# Fitting a nanobody to a bacterial glycogen-binding domain

The surface this nanobody covers is a patch of short strands and connecting loops, where tryptophan, proline and leucine lie among charged side chains and exposed backbone. It belongs to a bacterial protein containing an AMP-activated protein kinase glycogen-binding domain.

Target sequence: MSATAVKRKRVKFELNADEDNTVYVAGSFNDWNPKKNKLKFKDGIFATSVLLPRGRYEYKFVVNDTWCVDPDCEEWAPNEMGSLNSIKTVE

Starting nanobody: QLQLVESGGGLVQAGGSMRLSCAASGSFIVKIEGWHRQAPGKQRELVAAISGRATYYDDSVKGRFTISRDNTKNTVYLQMNSLKVEDTAVYYCARGLDLWGPEDYWGQGTQVTVSS

The predicted pose of the binder on its target:
């Protein structure tokens, strides 16, 4: 592995919400673009996967154009809006 | 009908303790719950938050304040220990999707006064 590019891991984002919602994830990994990474509803939950290198990423979910935290995240960071971003650490 | 009611505020001497409660009536979608405070002449600031398995505390209260939740009573608590005069403020609970968004619900506030 001495000459290979930085390895990326498949990182899963999940959100419990009613099937009739439209759900995206936005964060430091996609320039906070609320339209880029759509979650798909399958087996009772919204989910998507993103290939990410090791690192610390801040994110929120966007549910019907309304920003919300990931209620199941294990860590938070304050943001400039006076609210919190969820943290996903890829190890 | 959705309502948040804070209780437990009042006057306390520096170094003392106080527990604030935030009870909810009705039903609404909640992803995160928390406490804000606003001291005279200052902006409202987030003090503590709780969701699922995680908590957040402002650096000024870490180690002194503890947020917790009793799901059977639909109530969130803020235990405040080692209180300081600078903790004097109106404390507001909030619940909703993002704590600062248009979809969030806020209580009317409870005064906490810490005397030296």
């Amino acid at each position: 592995m001495s000459a290979t590019a930085v390895k990326r891991k498949r990182v899963k984002f999940e959100l419990n919400a009613d099937e009739d919602n439209t759900v995206y994830v936005a964060g430091s990994f996609n320039d906070w673009n609320p339209k880029k990474n759509k979650l798909k509803f399958k087996d009772g939950i919204f989910a998507t996967s993103v290939l990410l290198p090791r690192g610390r990423y801040e994110y929120k979910f966007v549910v019907n154009d309304t920003w919300c935290v990931d209620p199941d995240c294990e860590e938070w960071a304050p943001n400039e809006m006076g609210s919190l971003n969820s943290i996903k650490t890829v190890e | 009908q959705l309502q948040l009611v804070e209780s437990g505020g009042g006057l306390v001497q520096a170094g003392g303790s106080m527990r604030l409660s935030c009870a909810a009536s009705g039903s609404f979608i909640v992803k995160i719950e928390g406490w804000h405070r606003q001291a005279p002449g200052k902006q409202r600031e987030l003090v503590a938050a709780i969701s699922g398995r995680a908590t957040y505390y402002d650096d000024s209260v870490k180690g002194r304040f503890t947020i917790s939740r009793d799901n059977t009573k639909n109530t969130v608590y803020l235990q405040m220990n080692s209180l300081k005069v600078e903790d004097t403020a109106v404390y507001y609970c909030a619940r909703g999707l993002d704590l600062w968004g248009p979809e969030d619900y806020w209580g009317q506030g409870t005064q906490v006064t810490v005397s030296s």

Residues are numbered sequentially along each chain, without an antibody scheme. Of the nanobody's binding loops, CDR1 and CDR2 gather around target P71 and W76, while CDR3 meets target K60, T66 to V69, and S83. Each step makes replacements in the parent, the best design so far. All structures and binding effects here are computed rather than measured, and may be mistaken.

## Step 1: A54T and L97F

In CDR2, A54 rests against target E74 and W76. In CDR3, L97 touches target C68 and shares a backbone hydrogen bond with V69. Replacing them with threonine and phenylalanine is predicted to be neutral, so the parent stays.

Those contacts survive, and T54 adds a hydrogen bond to the target's C73 backbone. Losses elsewhere, including the salt bridge from binder R53 to target E74, may offset it.

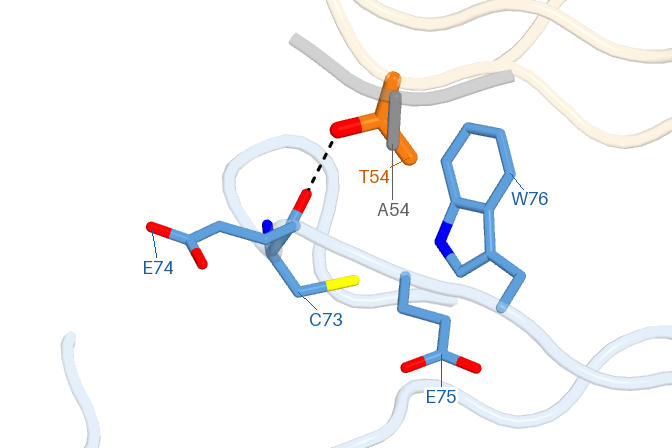
A54T beside target C73 to W76, with the old side chain gray, the new one orange and the target blue. Throughout, dashed lines are the polar contacts of just the one model drawn; only those that persist from model to model count as bonds in the text.

## Step 2: A54L

Leucine now replaces the alanine facing target E74 and W76. Computed binding holds level, and the alanine stays. L54 also reaches target C73 and E75, but binder R53 again loses its salt bridge, perhaps an even trade.

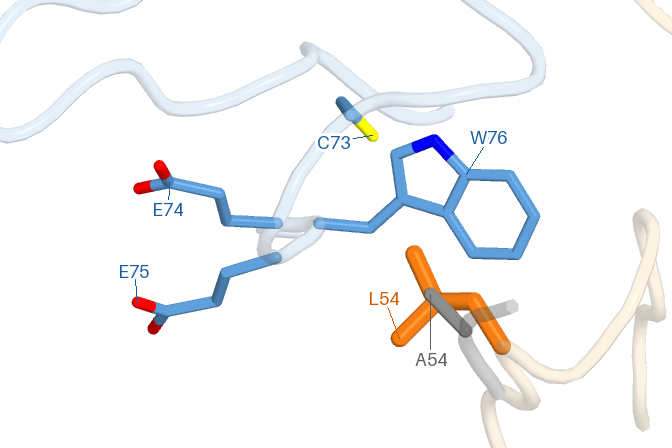
A54L with target C73, E74, E75 and W76.

## Step 3: L97P

Binder L97, next to target C68 and V69, becomes proline. The calculation has no preference, and the parent is kept. Both contacts persist, though the binder's R53 salt bridge goes. Proline has no amide hydrogen, so position 97 presumably offers its carbonyl to the backbone bond.

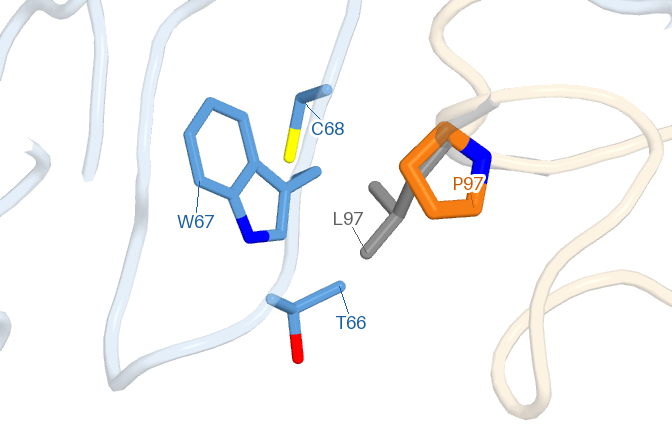
L97P near target T66, W67 and C68.

## Step 4: L97K

Lysine replaces the same leucine, bringing a charge beside target C68. The predicted effect is neutral, and leucine remains. The contacts are unchanged, probably because lysine's hydrocarbon stem can stand in for leucine.

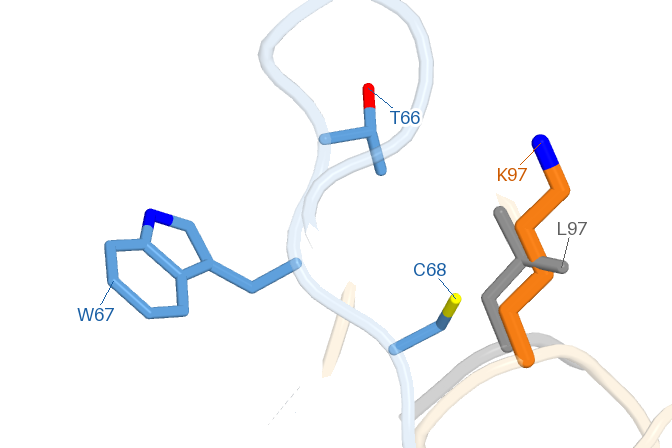
L97K alongside target T66, W67 and C68.

## Step 5: Y56F

Y56 in CDR2 lies against target W76, P78 and L84, and phenylalanine removes its hydroxyl. By the score, the variant ties with the parent and is set aside. F56 keeps the same neighbors, suggesting that the ring does the work.

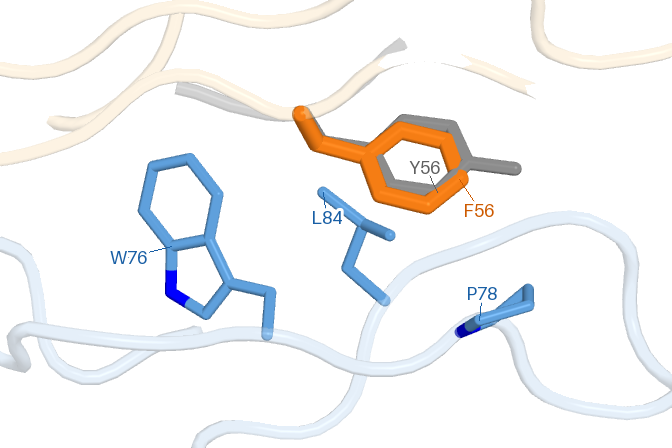
Y56F among target W76, P78 and L84.

## Step 6: S51F

S51 in CDR2 nestles against target P71 and W76 and hydrogen-bonds to the P71 backbone. Phenylalanine here is predicted to be strongly deleterious, so serine stays. The variant cannot be placed on the target with confidence. Its ring cannot make serine's hydrogen bond and is probably too large for the space.

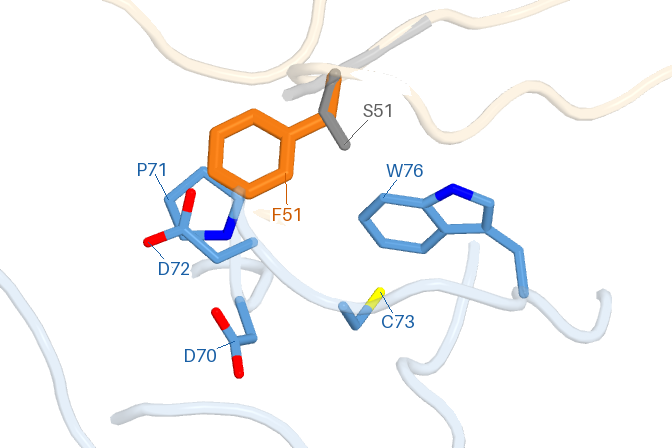
S51F laid onto the parent's pose, with target D70 to C73 and W76.

## Step 7: G52R and W100T

Arginine replaces G52 in CDR2, whose backbone bonds to that of target P71. Threonine replaces W100 in CDR3, which only grazes target M81, G82 and S83. Computed binding goes up, and this variant becomes the parent.

R52 forms a salt bridge with target D72 in place of the backbone bond, while T100 settles against target G82 and S83. Charge pairing, a closer fit or both could explain the gain.

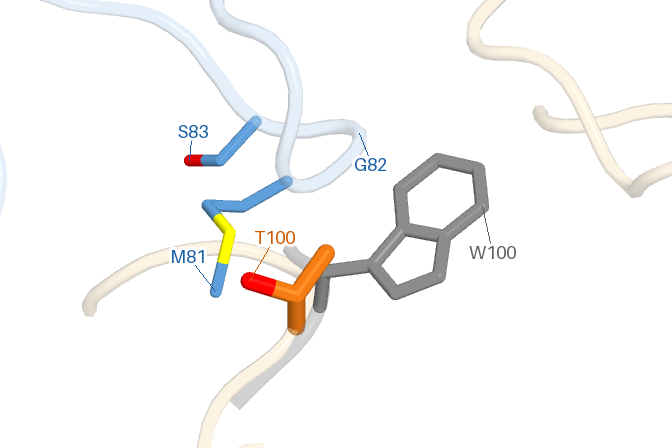
W100T beside target M81, G82 and S83.

## Step 8: L97M and E103D

In CDR3, L97 by target C68 becomes methionine, and E103 against target T66 becomes aspartate. The pair is predicted to be neutral and is not kept. M97 preserves leucine's contacts, while the shorter D103 hardly reaches T66, apparently at little cost.

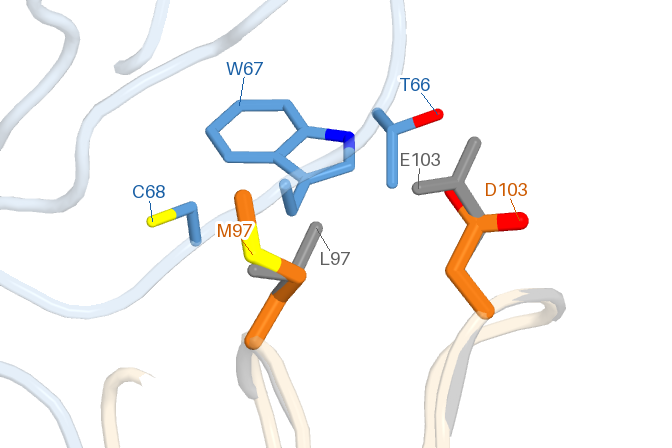
L97M and E103D with target T66, W67 and C68.

## Step 9: L99F

L99 in CDR3, which has no consistent contact with the target, becomes phenylalanine. The calculation favors the replacement, making it the new parent. F99 makes no lasting contact either, and binder D98 loses a hydrogen bond to target S83. The contacts do not explain this gain.

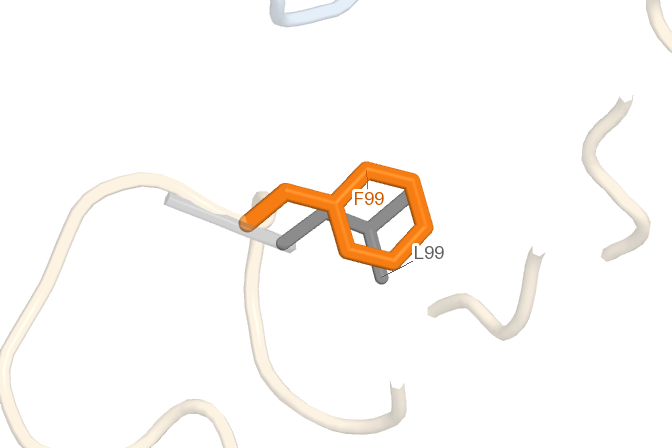
L99F, with no target residue close enough to draw.

## Step 10: S51V and R52W

Valine replaces binder S51, beside target P71 and W76. Tryptophan replaces R52, which in this parent both pairs with target D72 and bonds to the P71 backbone. Computed binding falls sharply, and both are discarded.

No reliable pose emerges. Losing the serine hydroxyl, losing the charge and adding bulk are all plausible causes.

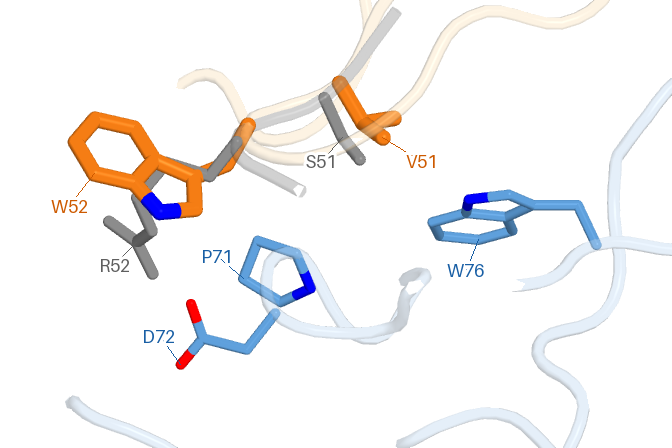
S51V and R52W with target P71, D72 and W76.

## Step 11: Y56L and L97F

Binder Y56, spanning target W76, P78 and L84, becomes leucine, while L97 by target C68 becomes phenylalanine. The result is far inferior by the score, and the parent stands.

L56 no longer reaches target P78, F97 adds target T66, and binder D98 loses touch with target W67. Since L97F appeared in a neutral pair earlier, the missing ring at 56 is the likelier cause, though it is not tested alone.

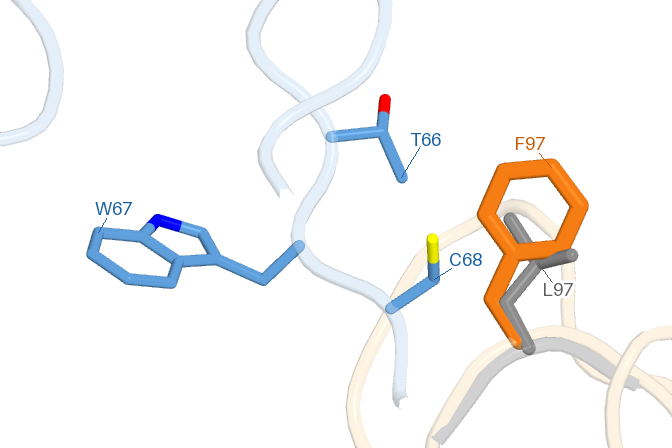
L97F near target T66, W67 and C68.

## Step 12: A54R

Arginine replaces binder A54, next to target E74 and W76. Predicted binding is about the same, so alanine stays. R54 hydrogen-bonds to the backbone of target C73 and E74, but such bonds may only repay the cost of displacing water and ordering a long side chain.

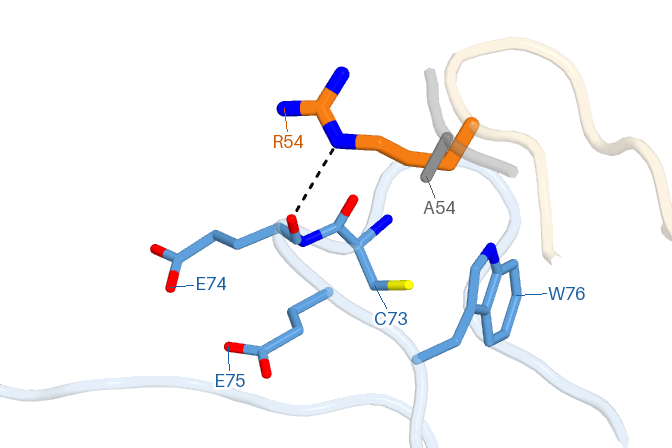
A54R beside target C73 to W76.

## Step 13: L97D

Binder L97, at target C68 and V69, becomes aspartate. The calculation rates it level with the parent, which is retained. Despite some shifts elsewhere, D97 keeps both contacts, consistent with a position that relies mostly on its backbone.

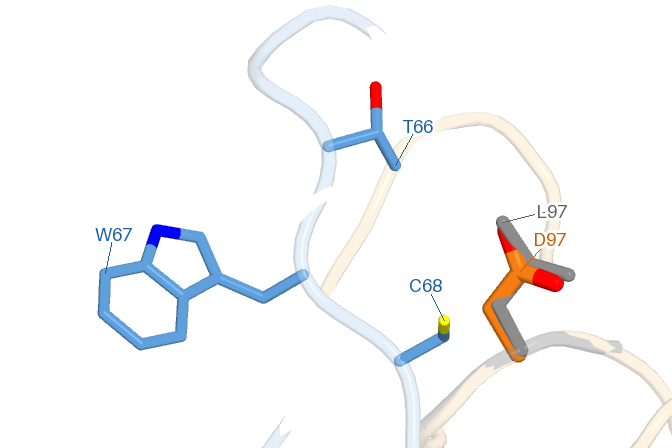
L97D with target T66, W67 and C68.

## Step 14: K31I, S51L and R52I

K31 in CDR1, touching target P71, becomes isoleucine. Binder S51 and R52, both hydrogen-bonded to that proline's backbone, become leucine and isoleucine. The combination is heavily disfavored by the calculation and is dropped.

I31 adds target C68, but L51 retains only target W76, and I52 has no stable partner, forfeiting the salt bridge. CDR2 losing its hold on the target's P71 loop is the likely reason.

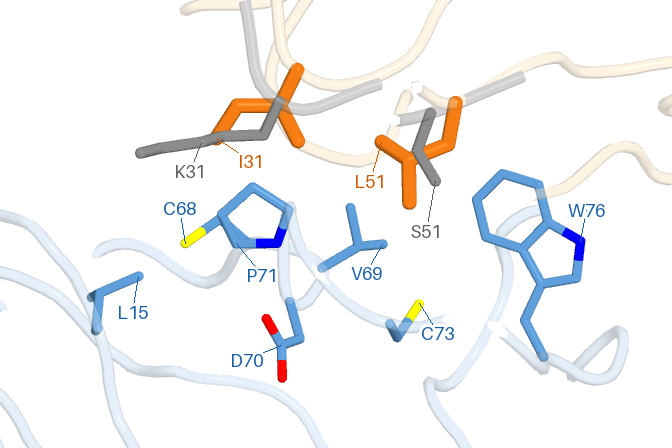
K31I and S51L amid target L15, C68, V69, P71 and W76.

## Step 15: K31F, R53K and L97K

Binder K31, against target P71, becomes phenylalanine. Lysines replace R53, which touches target D72 and pairs with E74, and L97, beside target C68. Together they are predicted to be beneficial, and all pass into the new parent.

F31 spreads across target L15, C68, V69 and P71. Binder K97 and E103 both engage target T66, while K53 keeps target D72 but lacks the salt bridge. Covering a hydrophobic patch with a ring is an appealing explanation, especially as L97K alone was neutral, but the contributions cannot be separated.

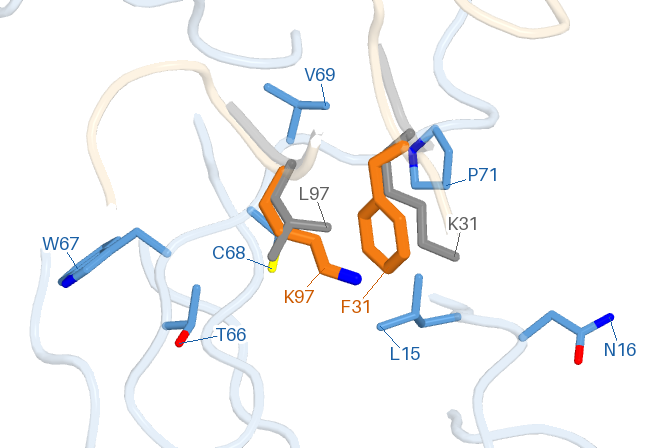
K31F and L97K with target L15, T66, C68, V69 and P71.

## Step 16: K97D

Binder K97, now against target T66 and C68, becomes aspartate. Computed binding goes down, so lysine stays.

The backbone bond to target V69 survives, but both D97 and binder E103 lose target T66. Aspartate was tolerated in step 13, so the cost here may come from giving up T66 contacts that the earlier parent lacked.

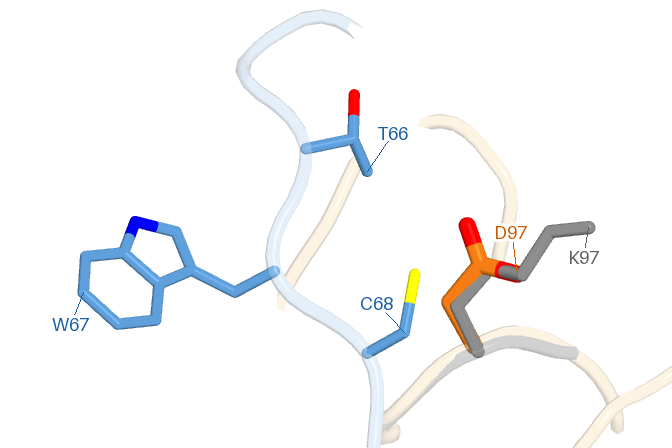
K97D beside target T66, W67 and C68.

## Step 17: A54V and Y56R

Valine replaces binder A54, by target E74 and W76, and arginine replaces Y56, over target W76, P78 and L84. The variant is inferior by the score and is not kept.

Both positions retain their neighbors, and R56 adds a hydrogen bond to the target's W76 backbone. Given the tolerance at 54, arginine is probably a poorer match than an aromatic ring for this nonpolar surface.

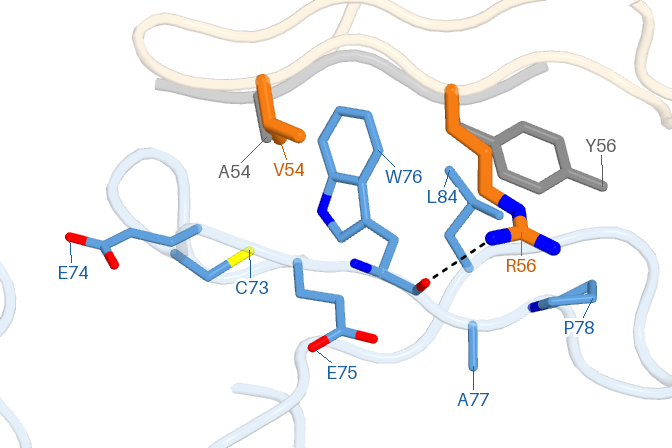
A54V and Y56R with target E74, W76, P78 and L84.

## What this target wants from a binder

The best design comes from step 15 and carries K31F, G52R, R53K, L97K, L99F and W100T. It is far superior to the start by the score, and its interface is predicted with confidence.

Final sequence: QLQLVESGGGLVQAGGSMRLSCAASGSFIVFIEGWHRQAPGKQRELVAAISRKATYYDDSVKGRFTISRDNTKNTVYLQMNSLKVEDTAVYYCARGKDFTGPEDYWGQGTQVTVSS

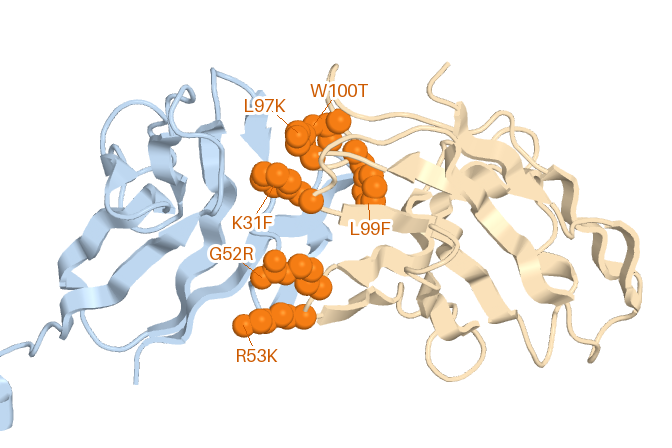
The final complex, with the target pale blue, the binder pale orange and side chains that differ from the start as orange spheres.

In CDR2, the predictions favor a small hydrogen-bonding serine at 51 against target P71, and an aromatic ring at 56 over target W76, P78 and L84. They also favor combinations that include arginine at 52 opposite target D72, threonine at 100 by target G82 and S83, and phenylalanine at 31 on the patch around target V69. Phenylalanine at 99 is preferred for reasons that remain unclear.

Binder I32 and L46 supply further hydrophobic contact, and D98 pairs with target K60, though none of these is varied. Position 54 is permissive. So is 97, whose backbone bond survives every replacement, although lysine outperforms aspartate in the final setting.

The calculation disfavors every variant that enlarges residue 51 or removes the ring at 56, and extra hydrogen bonds from position 54 bring no predicted gain.